Mutating a nanobody against a DUF357 domain-containing protein

The target is a DUF357 domain-containing protein from the TACK group.

Target sequence: MEADLVRRGLEELIRSIDLELAKTEVRLTAIAEKFGLSSWKELENFFKRGIDNPEIDLAWAEYCYLKDRRESLLKDRERAFQLLSRG

Starting nanobody, numbered sequentially along the chain: EVQLLESGGGEVQPGGSLRLSCAASGFDFFFSMMSWYRQAPGKQREWVSTINARGITNYAESVKGRFTISRDNAKNTLYLQMSSLRAEDTAVYYCAKQRQTENPYVVREADVDYWGQGTLVTVKP

The two are predicted to dock like this:
């Protein structure tokens, strides 16, 4: 039945997005550990302190990429979940 | 809700100057890469300039030396200072939140996350 195929497809998409989210969080955690932070959630405030050195520039660029990617994945996940919940 | 609100467009004589502003809200401006694009009547939209989160800038060849992109993170505002304006600069100018890809040197219209409504710049003959 087409409705069952669509439902299974959306469930598989959500699982794929969750895998990609996990990968981004691993990379964020690696950045946090490099600077002695206990959680990647501390990175925002860490970078806003405005420390200026070349090692932070590279980490900053990676953080910006991962932040944008994570936000995009969360939006896609929410959209897929809303579609899955339709009657 | 993401909003990008452009202002500062208007009519100007050839050789004149204008400063465009874009007020941003609904996202973390501090870590954003931001761009200006423009679209002349009957033409495809084209990239004008980009500024990354660290303030590094890049420009289309057609505007180098005449336009300056800048940002004020305290005010969540993107700027485009335009000088030595020419008739071919007449266009609707769009503020854009540019998605950062894994290759930070690649800037493509297909990678824009959000667009402003645009502000019209007219350079009189």
């Amino acid at each position: 039945m087409e409705a069952d195929l669509v439902r299974r497809g959306l469930e598989e998409l959500i699982r794929s997005i969750d895998l990609e989210l996990a990968k981004t969080e691993v990379r964020l955690t690696a950045i946090a550990e490099k600077f002695g932070l206990s959680s990647w959630k501390e990175l925002e405030n860490f970078f806003k302190r405005g420390i200026d050195n070349p090692e932070i520039d590279l980490a900053w660029a990676e953080y910006c990429y991962l932040k944008d990617r994570r936000e995009s994945l969360l939006k896609d996940r929410e959209r897929a979940f809303q579609l899955l919940s339709r009657g | 809700e993401v909003q990008l609100l452009e202002s500062g467009g208007g009519e100007v004589q050839p050789g004149g100057s204008l400063r465009l502003s874009c007020a941003a809200s609904g996202f973390d401006f501090f870590f954003s890469m931001m761009s200006w694009y423009r679209q002349a009547p009957g033409k495809q939209r084209e990239w004008v300039s980009t500024i990354n989160a660290r303030g590094i800038t890049n420009y289309a060849e057609s505007v180098k030396g005449r336009f300056t992109i800048s940002r004020d993170n305290a005010k969540n505002t993107l700027y485009l200072q335009m000088s030595s304006l020419r008739a071919e600069d007449t266009a609707v100018y769009y503020c854009a939140k540019q998605r950062q890809t894994e290759n930070p040197y690649v800037v493509r219209e297909a990678d824009v996350d959000y667009w402003g409504q645009g502000t019209l710049v007219t350079v009189k003959p």

All structures and binding outcomes here come from computed predictions of the interface, not from measurements.

Q: True or false: Phe30Ile with Lys97Tyr would boost the nanobody's predicted affinity for the target.

A: False; predicted affinity goes down. In the starting nanobody, Phe30 of CDR1 rests against the target's Lys48 and Trp60, while Lys97 of CDR3 only grazes the target's Asp68. The mutant cannot be placed reliably, so neither mutation can be singled out. The starting nanobody remains the working design.

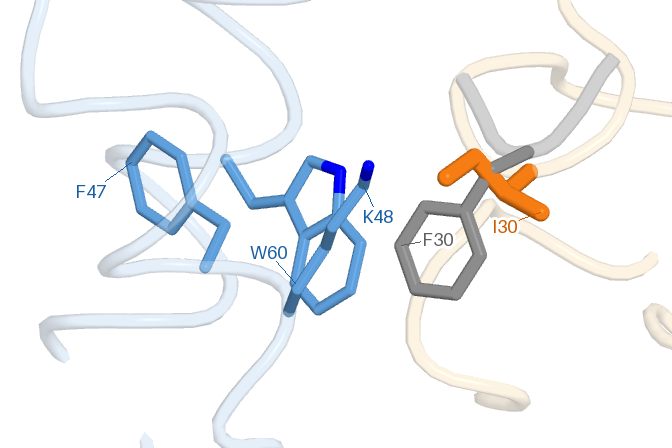
Phe30Ile, with the old side chain in gray, the new one in orange and the target's Phe47, Lys48 and Trp60 in blue. Here and below, any dashes link polar atoms that lie close in one sampled model; the text follows the consensus of the predictions, so the two can differ.

Q: Does Asp28Thr with Phe31Tyr favour binding or disfavour it?

A: Disfavours it, by prediction. In CDR1, Asp28 forms a salt bridge with the target's Lys67, and Phe31 nestles among target residues including Phe47, Trp60, Tyr63 and Cys64. Losing the bridge or adding a hydroxyl to that largely hydrophobic site could be costly, but there is no dependable model of the mutant complex.

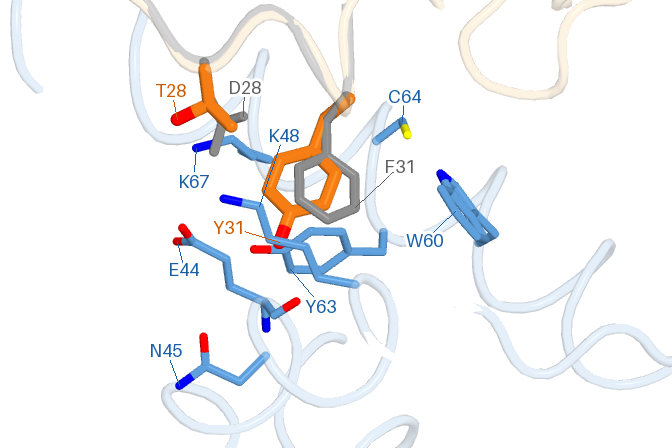
Phe31Tyr and Asp28Thr, overlaid on the earlier pose, near the target's Glu44, Trp60, Tyr63 and Lys67.

Q: Does Phe31Gln with Thr101Leu reduce binding to the target?

A: Yes, it reduces predicted binding. Glutamine puts a polar amide where the binder's Phe31 meets the target's aromatic rings, whereas Thr101 of CDR3 merely brushes the target's Tyr65. The lost ring is the likelier cause, though the mutations come together and the new binding position is uncertain.

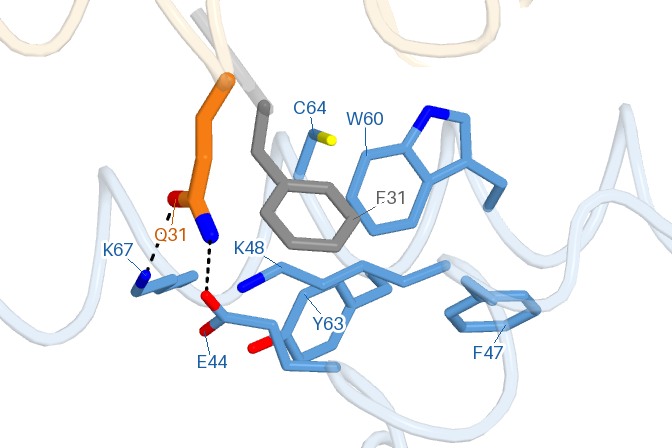
Phe31Gln among the target's Phe47, Trp60, Tyr63 and Cys64.

Q: True or false: Phe30Met alone would raise affinity.

A: False; computed affinity falls. A flexible chain replaces the ring lying against the target's Lys48 and Trp60, and the nanobody no longer settles into a convincing position. The starting interface may depend on that ring's packing. The working design is still unchanged.

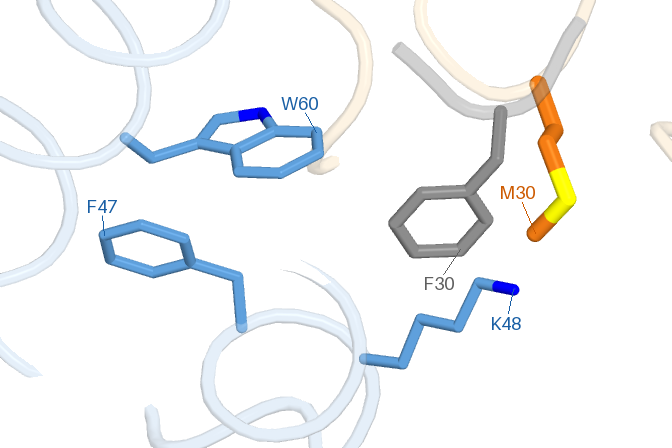
Phe30Met beside the target's Phe47, Lys48 and Trp60.

Q: Does Asn52Ile with Gly55Arg, both in CDR2, favour binding or disfavour it?

A: Favours it, and the predicted gain is large. Neither original residue keeps a steady hold on the target. Now Ile52 lies against the target's Ala61, and Arg55 forms salt bridges with the target's Asp52 and Asp57. Nearby, the binder's Ala53 also reaches Ala61, and its Arg54 hydrogen-bonds to the backbone of the target's Gly50. Covering a nonpolar spot and matching an acidic patch plausibly both help, in unknown shares. Both mutations enter the working design.

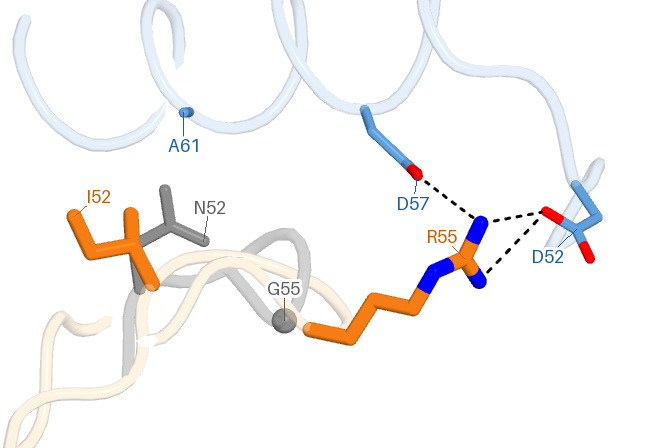
Gly55Arg and Asn52Ile, with the old binder overlaid on the new pose, near the target's Asp52, Asp57 and Ala61.

Q: Does Arg54Phe with Gln100Trp reduce binding?

A: No, predicted binding holds. In CDR2, Phe54 gives up arginine's salt bridge to the target's Asp57 and its hydrogen bonds to the target's backbone. In CDR3, Trp100 spreads across the target's Trp60, Ala61, Cys64, Tyr65 and Asp68, where glutamine meets only Ala61 and Tyr65. Broader packing may offset the lost polar bonds. Neither mutation is kept.

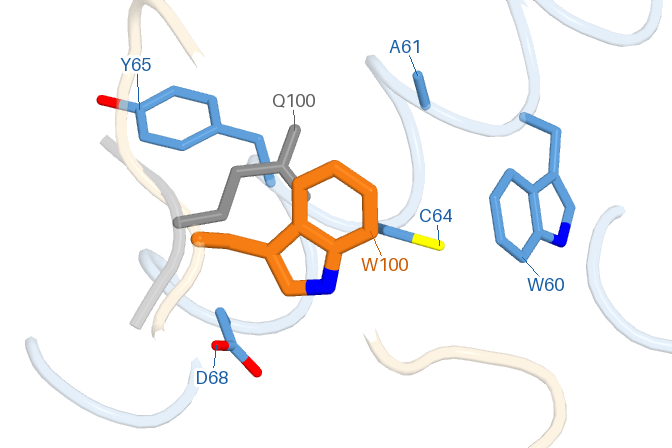
Gln100Trp with the target's Trp60, Ala61, Cys64, Tyr65 and Asp68.

Q: True or false: Ala110Ser would boost affinity.

A: False; modelled affinity stays level. This CDR3 position makes no lasting contact with the target as either alanine or serine, so the added hydroxyl has no evident partner there. The working design stays as it is.

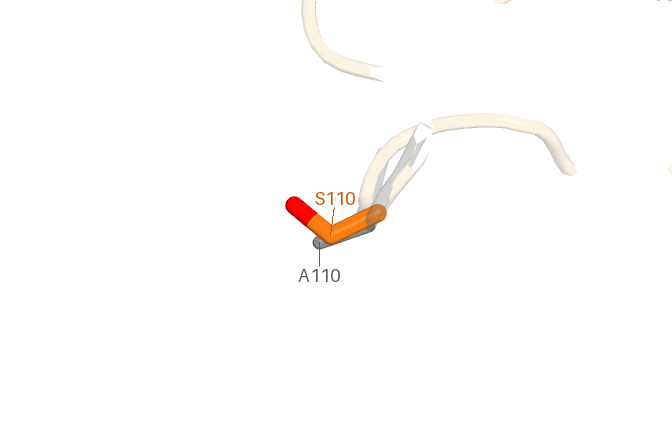
Ala110Ser, with no target residue close enough to draw.

Q: Does Phe30Leu favour binding or disfavour it?

A: Neither, the prediction suggests. Leucine loses the ring's contact with the target's Phe47 but still leans on Lys48 and Trp60. With the CDR2 mutations in place, a smaller hydrophobic side chain appears sufficient, though it is not adopted.

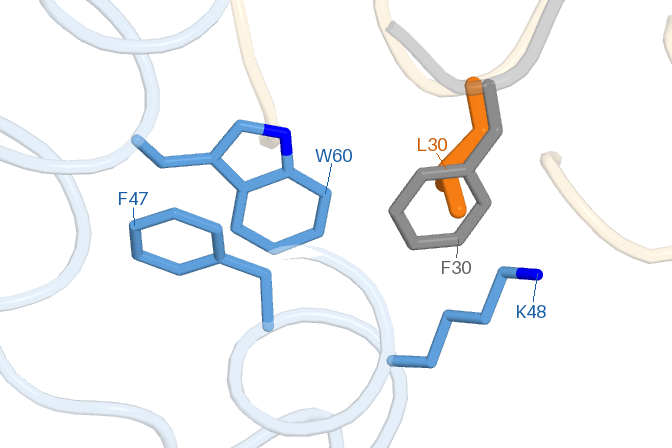
Phe30Leu beside the target's Phe47, Lys48 and Trp60.

Q: Does Phe30Tyr weaken binding?

A: No, binding is expected to hold. Like leucine, tyrosine keeps the target's Lys48 and Trp60 and lets go of Phe47. Its hydroxyl adds no hydrogen bond to the target, and the working design retains Phe30.

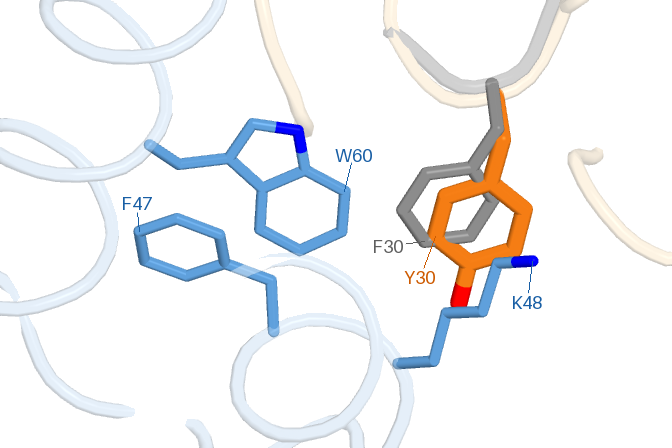
Phe30Tyr beside the target's Phe47, Lys48 and Trp60.

Q: True or false: Phe31Leu with Glu102Phe would improve affinity.

A: False; predicted affinity drops. Leu31 still touches the target's Glu44, Lys48 and Trp60 but no longer reaches Phe47, Tyr63, Cys64 or Lys67. In CDR3, Phe102 stays against the target's Tyr65 but forfeits glutamate's salt bridge to Arg27. An underfilled site and a broken charge pair could each contribute, and both mutations are dropped.

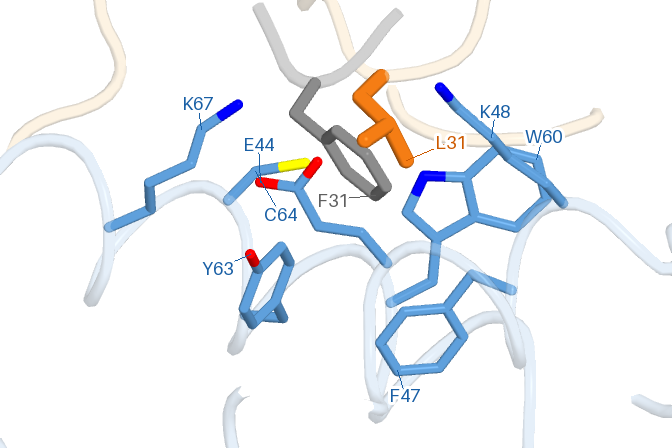
Phe31Leu among the target's Glu44, Phe47, Lys48, Trp60 and Tyr63.

Q: Does Asp28Thr with Arg55Ser favour binding or disfavour it?

A: Disfavours it, as modelled. Thr28 escapes aspartate's like-charge encounter with the target's Glu44 but also loses the salt bridge to Lys67. Ser55 offers only a hydrogen bond to the target's Asp57, where arginine pairs with both Asp52 and Asp57. Lost charge pairing is a reasonable explanation at either site. The working design keeps Asp28 and Arg55.

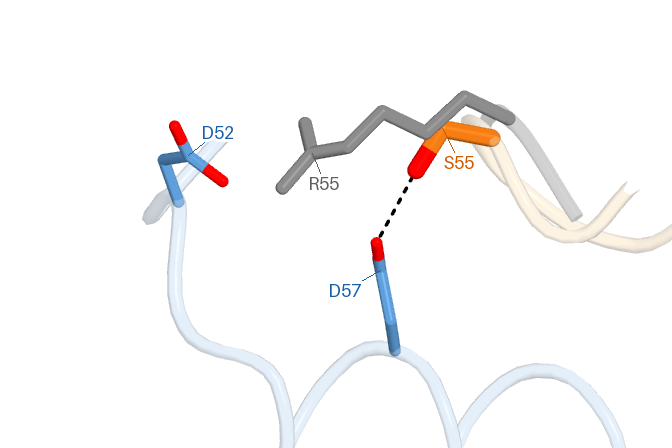
Arg55Ser near the target's Asp52 and Asp57.

Q: Does Phe30Ile, now on its own, reduce binding?

A: No, computed binding holds. Ile30 sits against the target's Lys48 and Trp60 and adds a backbone hydrogen bond to Trp60, while the Phe47 contact and some CDR2 contacts slip away. The earlier setback with isoleucine may therefore reflect its partner Lys97Tyr or the absence of the CDR2 mutations. It is not carried forward.

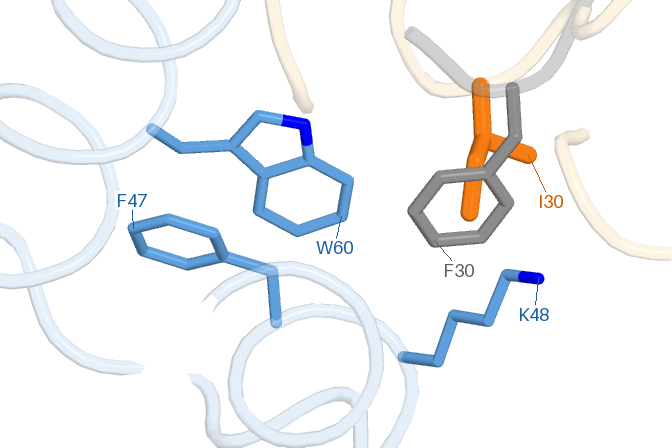
Phe30Ile beside the target's Phe47, Lys48 and Trp60.

Q: True or false: Val107Ala would boost affinity.

A: True, predicted affinity goes up. Neither side chain at this CDR3 position has a stable contact with the target, so direct contacts do not explain the result. Elsewhere, the binder's Ile52 gains the target's Cys64 and the binder's Ile56 meets the target's Asp57, which may reflect a shift in how the nanobody sits. Ala107 joins the working design.

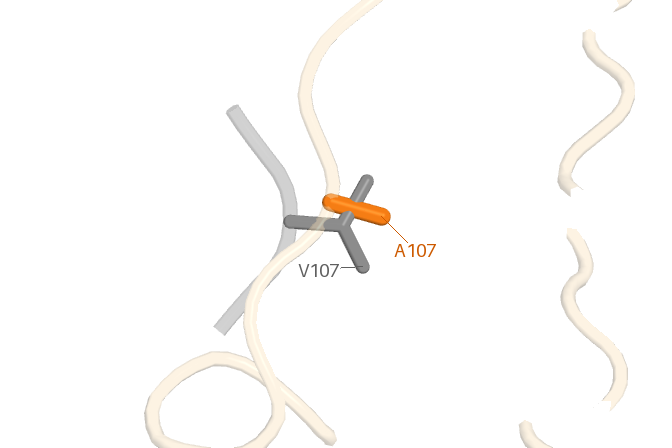
Val107Ala, with no target residue close enough to draw.

Q: Does Arg54Tyr favour binding or disfavour it?

A: Disfavours it, in the prediction. The binder's Arg54 forms salt bridges with the target's Asp52 and Asp57, hydrogen-bonds to the backbone of Gly50 and lies along Trp60. Tyrosine preserves only the Trp60 contact. This acidic patch seems to prefer a positive charge, which fits the idea that Trp100 compensates in the earlier Arg54Phe design. Arg54 stays.

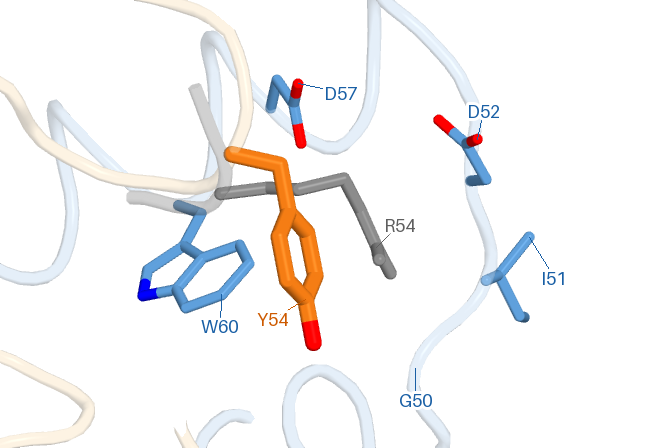
Arg54Tyr with the target's Gly50, Ile51, Asp52, Asp57 and Trp60.

Q: Does Phe30Arg with Gln100Pro reduce binding?

A: No, it increases predicted binding. Arg30 leaves the target's Phe47 but keeps Lys48 and Trp60, adding a backbone hydrogen bond to the latter. Pro100 rests on the target's Tyr65 and Asp68, where glutamine touches Cys64 and Tyr65, and the binder's Arg99 now reaches Asp68 too. Proline may steady CDR3 in a useful shape, but the credit cannot be divided. Both mutations enter the working design.

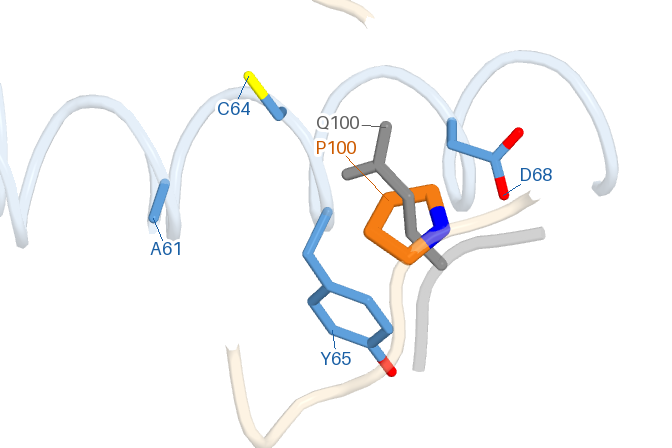
Gln100Pro with the target's Ala61, Cys64, Tyr65 and Asp68.

Q: True or false: Phe31Thr with Arg55Tyr would raise affinity.

A: False; predicted affinity falls sharply. The small Thr31 hydrogen-bonds to the target's Lys67 but abandons Phe47, Lys48, Trp60 and Cys64. Tyr55 lies against the target's Asp52 and Asp57 without arginine's salt bridge to Asp52. Disturbing hydrophobic packing and charge pairing together may explain the size of the loss. Neither mutation is kept.

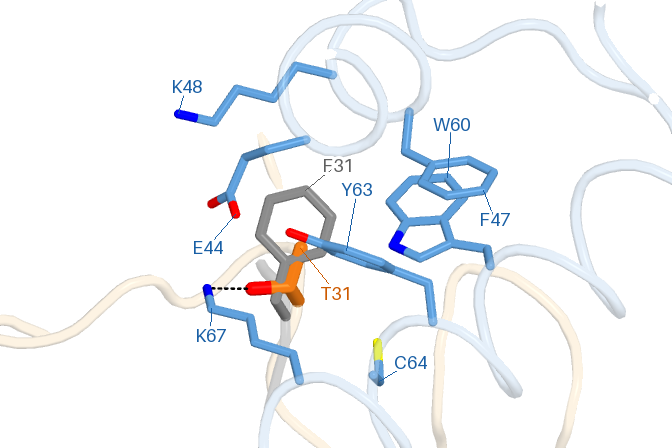
Phe31Thr among the target's Glu44, Phe47, Trp60, Tyr63 and Lys67.

Q: Does Arg30Met with Ala110Ser favour binding or disfavour it?

A: Favours it, as computed. Met30 makes the same contacts as arginine with the target's Lys48 and Trp60, and Ser110 still has no steady partner on the target. Meanwhile, the binder's Arg54 and Arg55 regain salt bridges to the target's Asp57. Removing a positive charge beside Lys48 may help, although a contribution from serine cannot be excluded. Since methionine fares poorly in the starting nanobody, its value seems to depend on what it replaces and what surrounds it. Both mutations are kept.

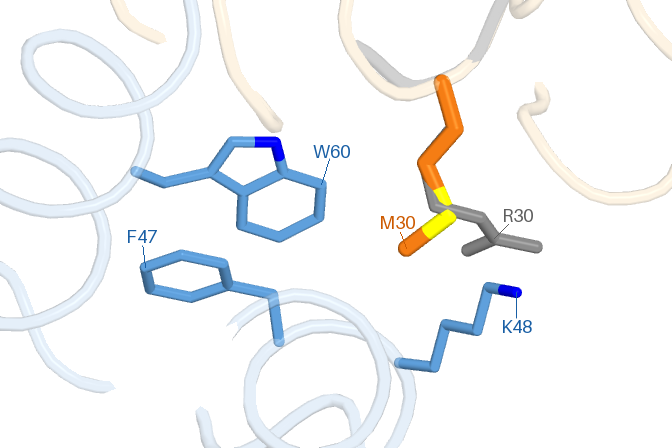
Arg30Met beside the target's Phe47, Lys48 and Trp60.

The best design overall carries Phe30Met, Asn52Ile, Gly55Arg, Gln100Pro, Val107Ala and Ala110Ser. It is predicted to bind far better than the starting nanobody, and its interface is modelled with confidence.

Final sequence: EVQLLESGGGEVQPGGSLRLSCAASGFDFMFSMMSWYRQAPGKQREWVSTIIARRITNYAESVKGRFTISRDNAKNTLYLQMSSLRAEDTAVYYCAKQRPTENPYVARESDVDYWGQGTLVTVKP

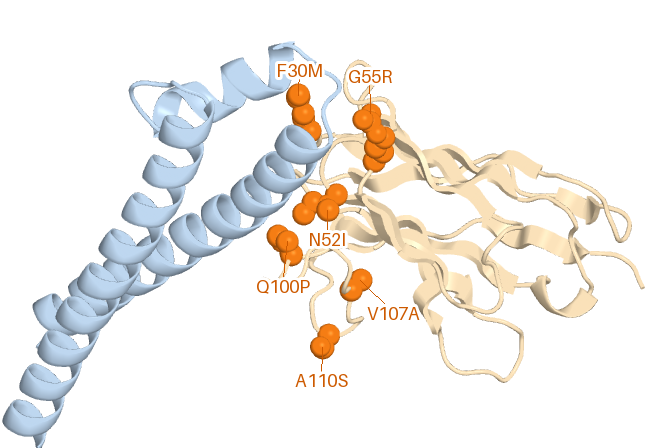
The whole final complex, with the target in pale blue, the binder in pale orange and side chains that differ from the start as orange spheres.

Q: What does this target want from a binder?

A: The predictions favour phenylalanine at binder position 31, set among the target's Phe47, Trp60, Tyr63 and Cys64, and arginines at 54 and 55 facing the target's acidic Asp52 and Asp57. The best design also lays a hydrophobic Ile52 over the target's Ala61 and Cys64, places Pro100 against the target's Tyr65 and Asp68, and has a small alanine at 107. Its Asp28, Arg99 and Glu102 pair with the target's Lys67, Asp68 and Arg27, respectively. Once the CDR2 mutations are present, binder position 30 accepts varied side chains that can lie against the target's Lys48 and Trp60.

The predictions argue against trading the CDR2 arginines for neutral residues, and against replacing Phe31: every design lacking that phenylalanine is expected to bind more weakly than its parent, though each also carries a second mutation.